# Side-chain substitutions in a minibinder against a Bacteroides pyrophosphokinase

The target is 2-amino-4-hydroxy-6-hydroxymethyldihydropteridine pyrophosphokinase from Bacteroides.

Target sequence: MKKCVVCIGSNYNRKESLAFARRKLMELFSPVCFSVEQETLPVNIKNRSLFSNQVAVFFSELKEEEVKVELRKIEEAAGRSFENNKKGIIVLDIDLLLFHHRILKPEDMKREYILKGIEEIMNSETYRML

Starting binder sequence: NELSPEDRREIRILERLLADDDEDEGGEAARELREAKRFFRRAYRDFQRRAANARDRREAMEILRAMVAAWRLLLQ

Every structure and every effect on binding described here is a computer prediction, not a measurement.

1. F39I/L73V is predicted to be severely damaging. In the starting binder, our first working design, Phe39 on helix 2 lies against the target's Ile103, Pro106, Met109 and Lys110. Leu73 on helix 3 nestles among the target's Lys3, Val57, Met122 and Tyr127. The variant has no reliable binding mode. Smaller, β-branched side chains may underfill both sites, though either substitution could be responsible.

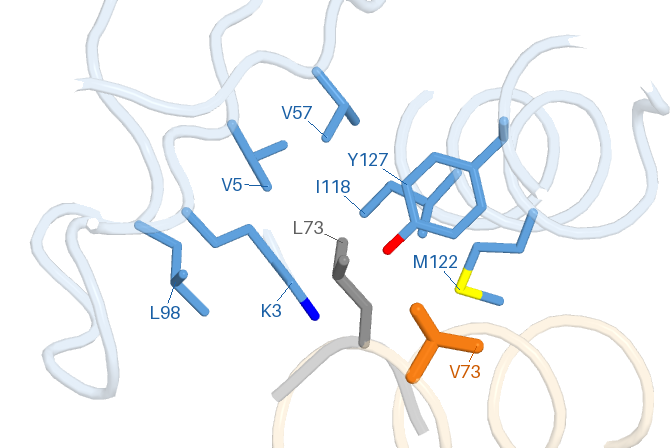
L73V near the target's Lys3, Val57, Met122 and Tyr127, with the old side chain gray, the new one orange and target residues blue. These views use one predicted model apiece and draw its polar contacts as dashes; the text follows the consensus of the predictions, so the two can differ.

2. A66V/M67V/L74D is also predicted to be highly damaging. Binder residues Ala66 and Met67 originally meet the target's Leu115, while Leu74 touches its His101. No dependable complex emerges. Valine and aspartate both favor helices less than the residues they replace, so helix 3 may suffer.

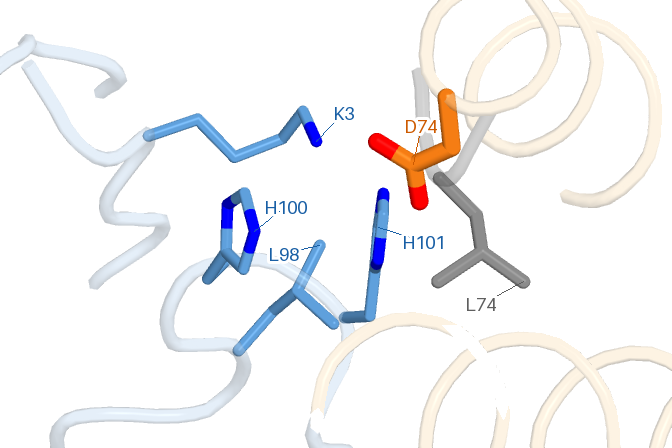
L74D near the target's Lys3, Leu98 and His101, with the variant overlaid on the earlier pose.

3. For E32M/A70G, the prediction is strongly damaging. The binder gives up Glu32's salt bridge to target Arg102 and Ala70's methyl group against target Ile118, and it cannot be placed with confidence. Glycine could loosen the helix as well as leave a gap, but its effect is not separated from methionine's.

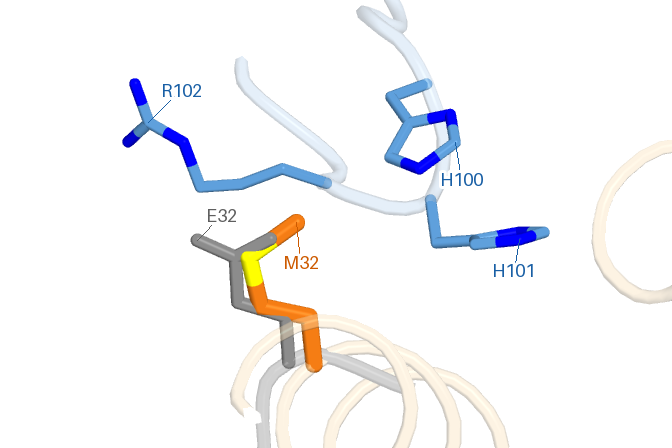
E32M beside the target's His100, His101 and Arg102.

4. E32W/F40R/L74M is predicted to be severely damaging. Besides removing the same salt bridge and altering the side chain by target His101, it puts a charge where the binder's Phe40 covers target Ile103. Arginine seems a poor partner for that hydrocarbon surface, but without a trustworthy pose this remains a guess.

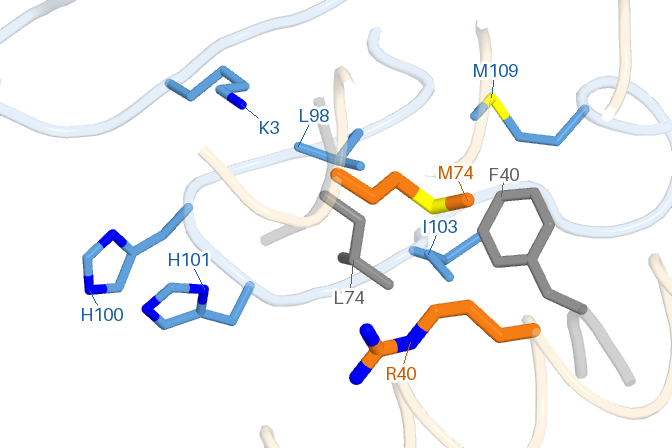
L74M and F40R with the target's Lys3, Leu98, His101, Ile103 and Met109.

5. A36G/L73P is predicted to be very damaging. The binder's Ala36 normally touches target Ile103, and Leu73 adds to its nonpolar contacts a backbone hydrogen bond with target Lys3. Glycine and proline both tend to disrupt helices, which may be why no convincing complex forms.

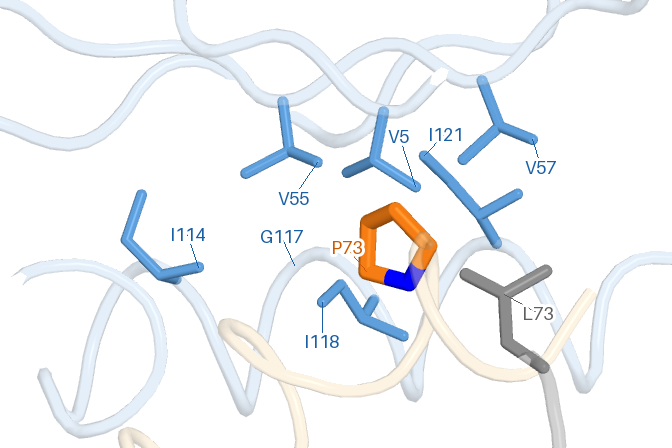
L73P near the target's Val5, Val57, Ile118 and Ile121, with the variant overlaid on the earlier pose.

6. F39Q/R65Y is predicted to be heavily damaging, with no reliable pose. The binder's Arg65 only grazes target Glu119, whereas Phe39 covers a broad, largely nonpolar patch. Trading that ring for a polar amide is therefore the likelier cause.

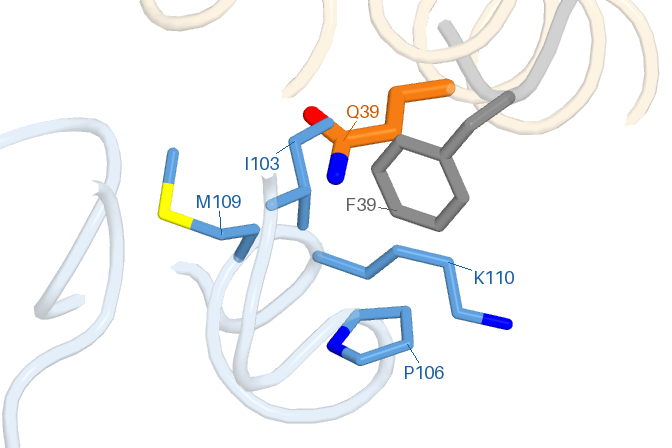
F39Q by the target's Ile103, Pro106, Met109 and Lys110, with the variant overlaid on the earlier pose.

7. E32N/L33I/E59N is predicted to be tolerated, leaving the outcome about unchanged. The binder's Asn32 touches target His101 and Arg102 without the salt bridge, and Ile33 leans more firmly on His101 than leucine does. Asn59 removes a like-charge pairing with target Glu112. Gains and losses may cancel, but the salt bridge appears dispensable. The starting binder remains the working design.

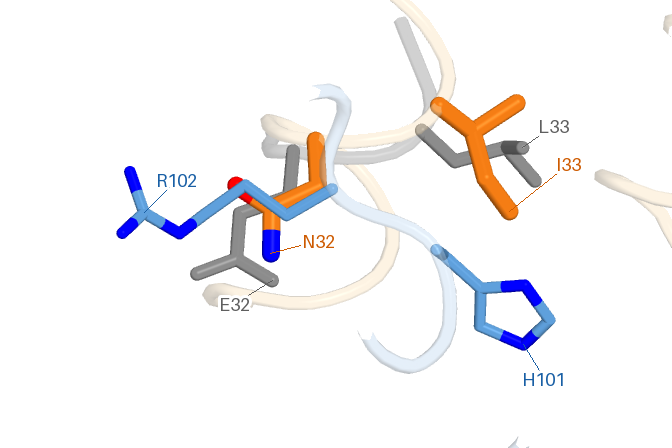
E32N and L33I beside the target's His101 and Arg102.

8. A29E/E62R/L74V is predicted to be advantageous and becomes the working design. Where alanine hardly reaches the target, Glu29 meets its His100 and hydrogen-bonds to His101. The binder's Val74 now touches target Leu98, and its backbone hydrogen bond moves from Lys3 to His101. Arg62 loses glutamate's salt bridge to target Lys116, but the binder's Glu59 takes it over. A closer hold on the histidine loop plausibly explains the gain.

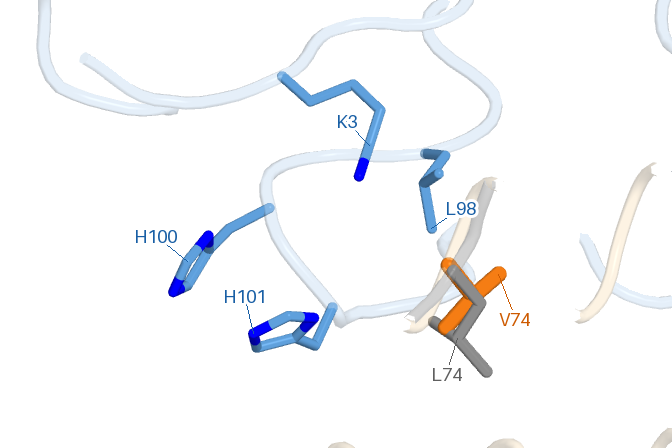
L74V among the target's Lys3, Leu98, His100 and His101.

9. With E32A/A66L the prediction is advantageous, and both substitutions are carried forward. The binder's Leu66 keeps alanine's contacts with target Leu115 and Glu119 and extends to Lys116. Charged residues like these have hydrocarbon stems that a leucine can cover. Ala32 stays against target His101 but drops the Arg102 salt bridge. Elsewhere, the binder's Arg62 pairs with target Glu112, while Glu59 lets go of Lys116.

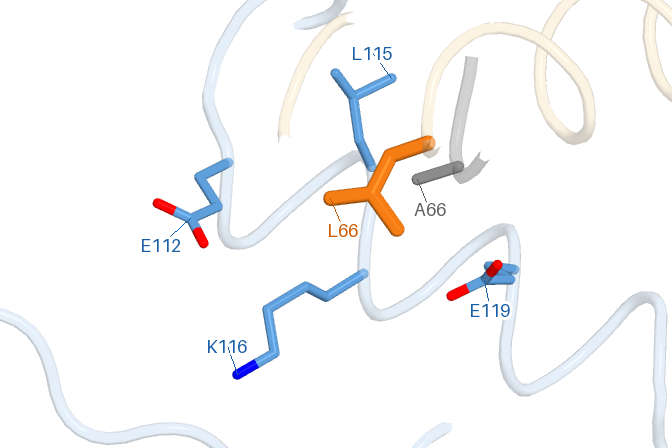
L66 replacing A66 (A66L) beside the target's Glu112, Leu115, Lys116 and Glu119.

10. L18I/R62Q/W71Y is predicted to be advantageous and gives the next working design. Binder positions 18 and 71 make no lasting target contact before or after, and Gln62 only brushes Glu112 and Lys116, giving up arginine's salt bridge. These contacts do not explain the gain. It may be indirect: the binder's Ile63, Met67 and Val74 newly touch target Leu115, Lys110 and His101, respectively, although Phe40 leaves Ile103.

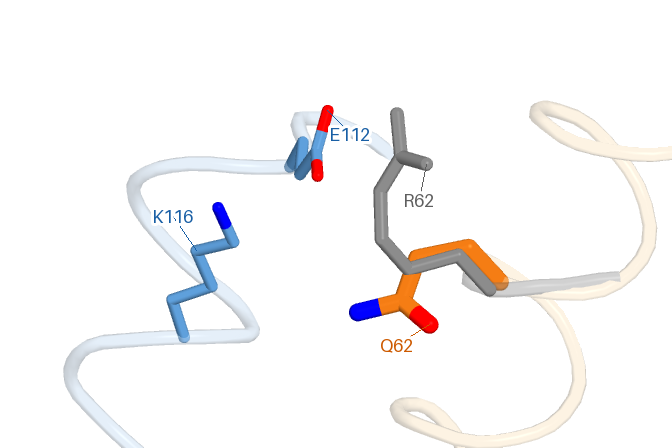
R62Q near the target's Glu112 and Lys116.

11. L33I/A69W is predicted to be advantageous, so the working design takes both substitutions. Whereas Ala69 touches only target Glu119, Trp69 spreads across Glu119, Met122 and Asn123. Ile33 keeps leucine's contact with target His101. The binder's Phe40 regains Ile103, and Ala70 eases away from Ile118. The broad indole ring is the likelier source of the gain, since L33I also appears in the neutral variant 7, but neither is tested alone.

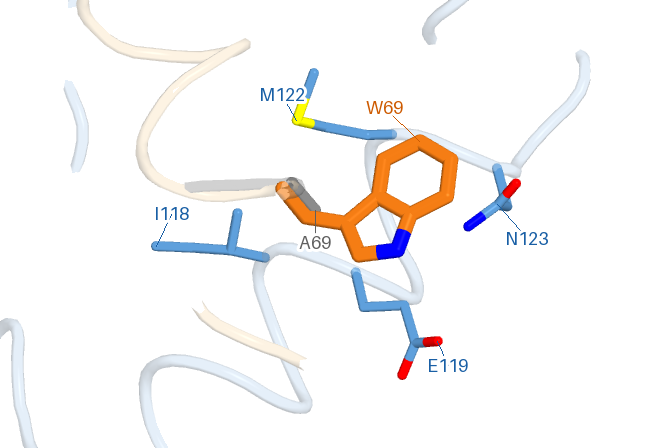
A69W alongside the target's Ile118, Glu119, Met122 and Asn123.

12. I33R/I63P is predicted to be damaging and is set aside. The binder's Arg33 still lies against target His101 and adds a hydrogen bond. Pro63, however, loses isoleucine's contact with target Glu112, scarcely reaches Leu115, and may distort helix 3. Around target Lys110, a new salt bridge from the binder's Asp46 comes with a like-charge approach by Arg50. New polar bonds do not guarantee a better design.

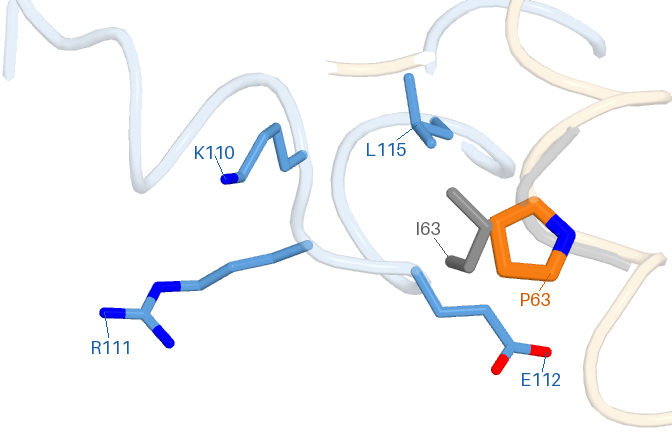
I63P near the target's Lys110, Arg111, Glu112 and Leu115.

13. Q62E/L66E/A70V is predicted to be severely damaging. The binder's Glu66 still touches target Leu115 but loses Lys116 and sits close to the equally negative Glu119. Glu62 finds no steady partner. Val70 presses more closely on target Leu115 and Ile118, yet Ile63 loses Glu112 and Leu115, and Phe47 loses Lys110. Repulsion at position 66 is a plausible cause, and the added bulk at 70 may also unseat the helix.

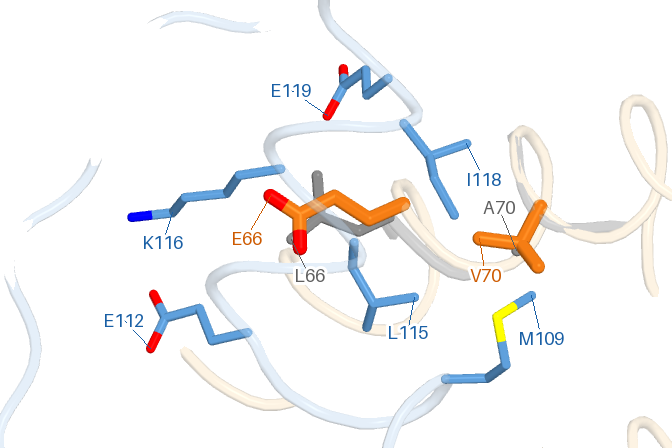
L66E and A70V with the target's Leu115, Lys116, Ile118 and Glu119.

14. L73E/V74N is predicted to be highly damaging. In the working design, Leu73 sits among target Lys3, Val5, Ile118, Met122 and Tyr127, and Val74 meets Leu98, His101 and Ile103. The variant has no credible pose, probably because burying polar groups against these largely hydrophobic surfaces means stripping them of water for little return.

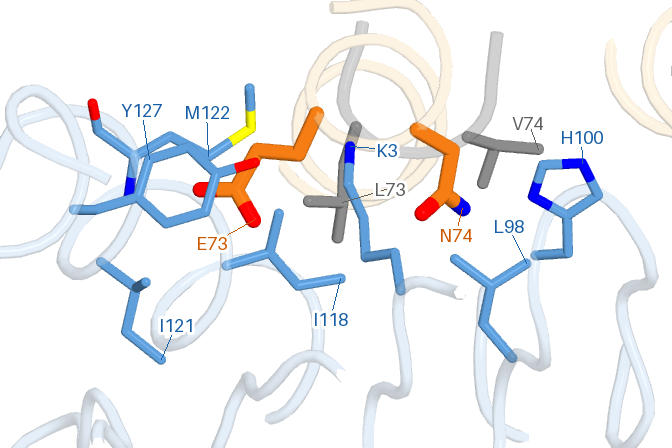
L73E and V74N near the target's Lys3, Leu98, Ile118, Met122 and Tyr127, with the variant overlaid on the earlier pose.

15. For A32L/L66I/L73F, the predicted effect is damaging. The binder's Phe73 keeps leucine's contacts and adds target Val57 and Leu98, while Ile66 has the same partners as Leu66. On helix 2, however, Leu32 retains target Arg102 but loses His101, and Ala36 and Phe40 both leave Ile103. Extra bulk at 32 or 73 may lever this helix away, offsetting the fuller pocket.

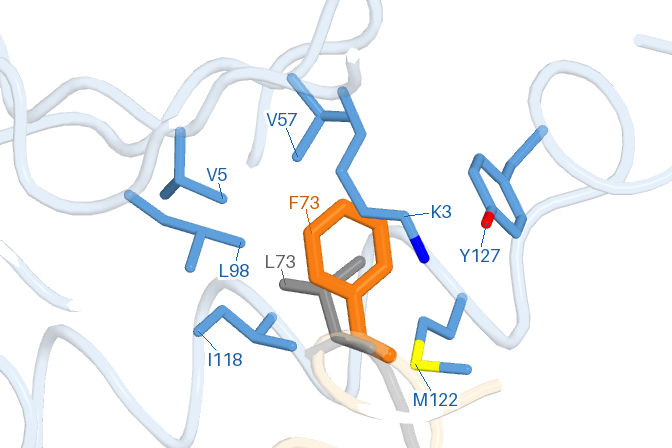
L73F among the target's Lys3, Val5, Val57, Leu98, Ile118, Met122 and Tyr127.

16. E29K/F39I is predicted to be strongly damaging, and the working design stands. The binder's Lys29 keeps target His101 but loses His100, and Ile39 no longer reaches Met109. Further off, Ala32 loses target Arg102, Ile63 loses Leu115, and Arg65 loses its salt bridge to Glu119. The result fits a need for the ring at 39, though the charge reversal at 29 may contribute.

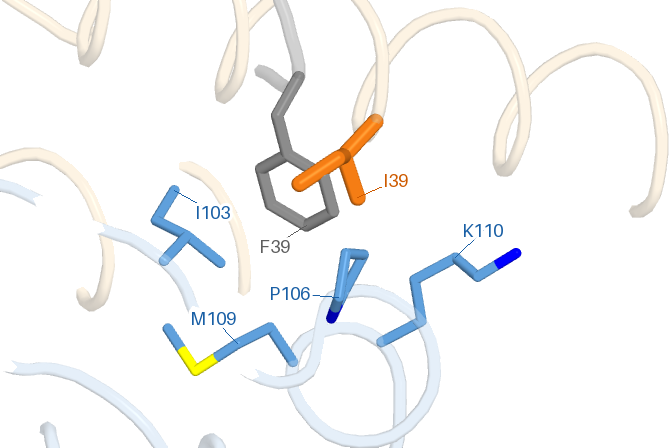
F39I against the target's Ile103, Pro106, Met109 and Lys110.

The best design overall is variant 11, which differs from the start by L18I/A29E/E32A/L33I/E62Q/A66L/A69W/W71Y/L74V. It is predicted to be far better than the starting binder, and its interface is modelled with confidence.

Final binder sequence: NELSPEDRREIRILERLIADDDEDEGGEEARAIREAKRFFRRAYRDFQRRAANARDRREAMQILRLMVWAYRLVLQ

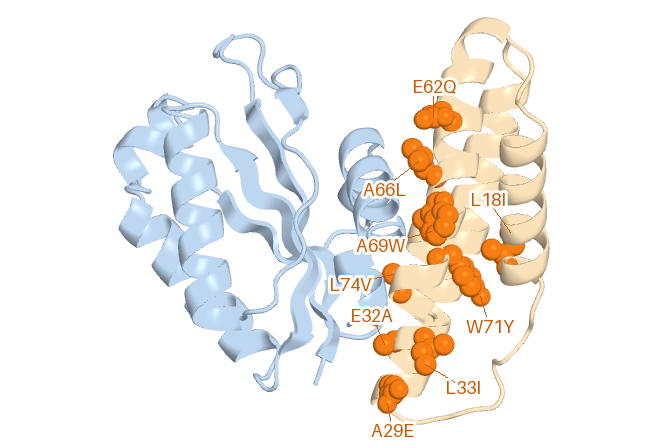
The whole final complex, with the target pale blue, the binder pale orange and side chains that differ from the start as orange spheres.

The predictions favor a largely hydrophobic interface on binder helices 2 and 3, although all substitutions are tested in combination, so individual preferences are inferred. On helix 2, they favor Phe39 over the target's Ile103, Pro106, Met109 and Lys110, with Ala36 and Phe40 also covering Ile103. Glu29, a small residue at 32 and Ile33 suit the target's loop from His100 to Arg102.

On helix 3, they favor Ile63 and Leu66 around target Leu115, a broad aromatic at 69 over Met122, and alanine at 70. Leucine suits position 73, in the pocket lined by target Val5, Ile118, Met122 and Tyr127, and valine suits 74, beside Leu98 and His101. Salt bridges from binder positions 32 and 62 appear expendable.

The predictions argue against glycine or proline in the contacting helices, replacing Phe39 or Leu73, polar side chains at 40 or 74, and a negative charge at 66 next to the target's Glu119.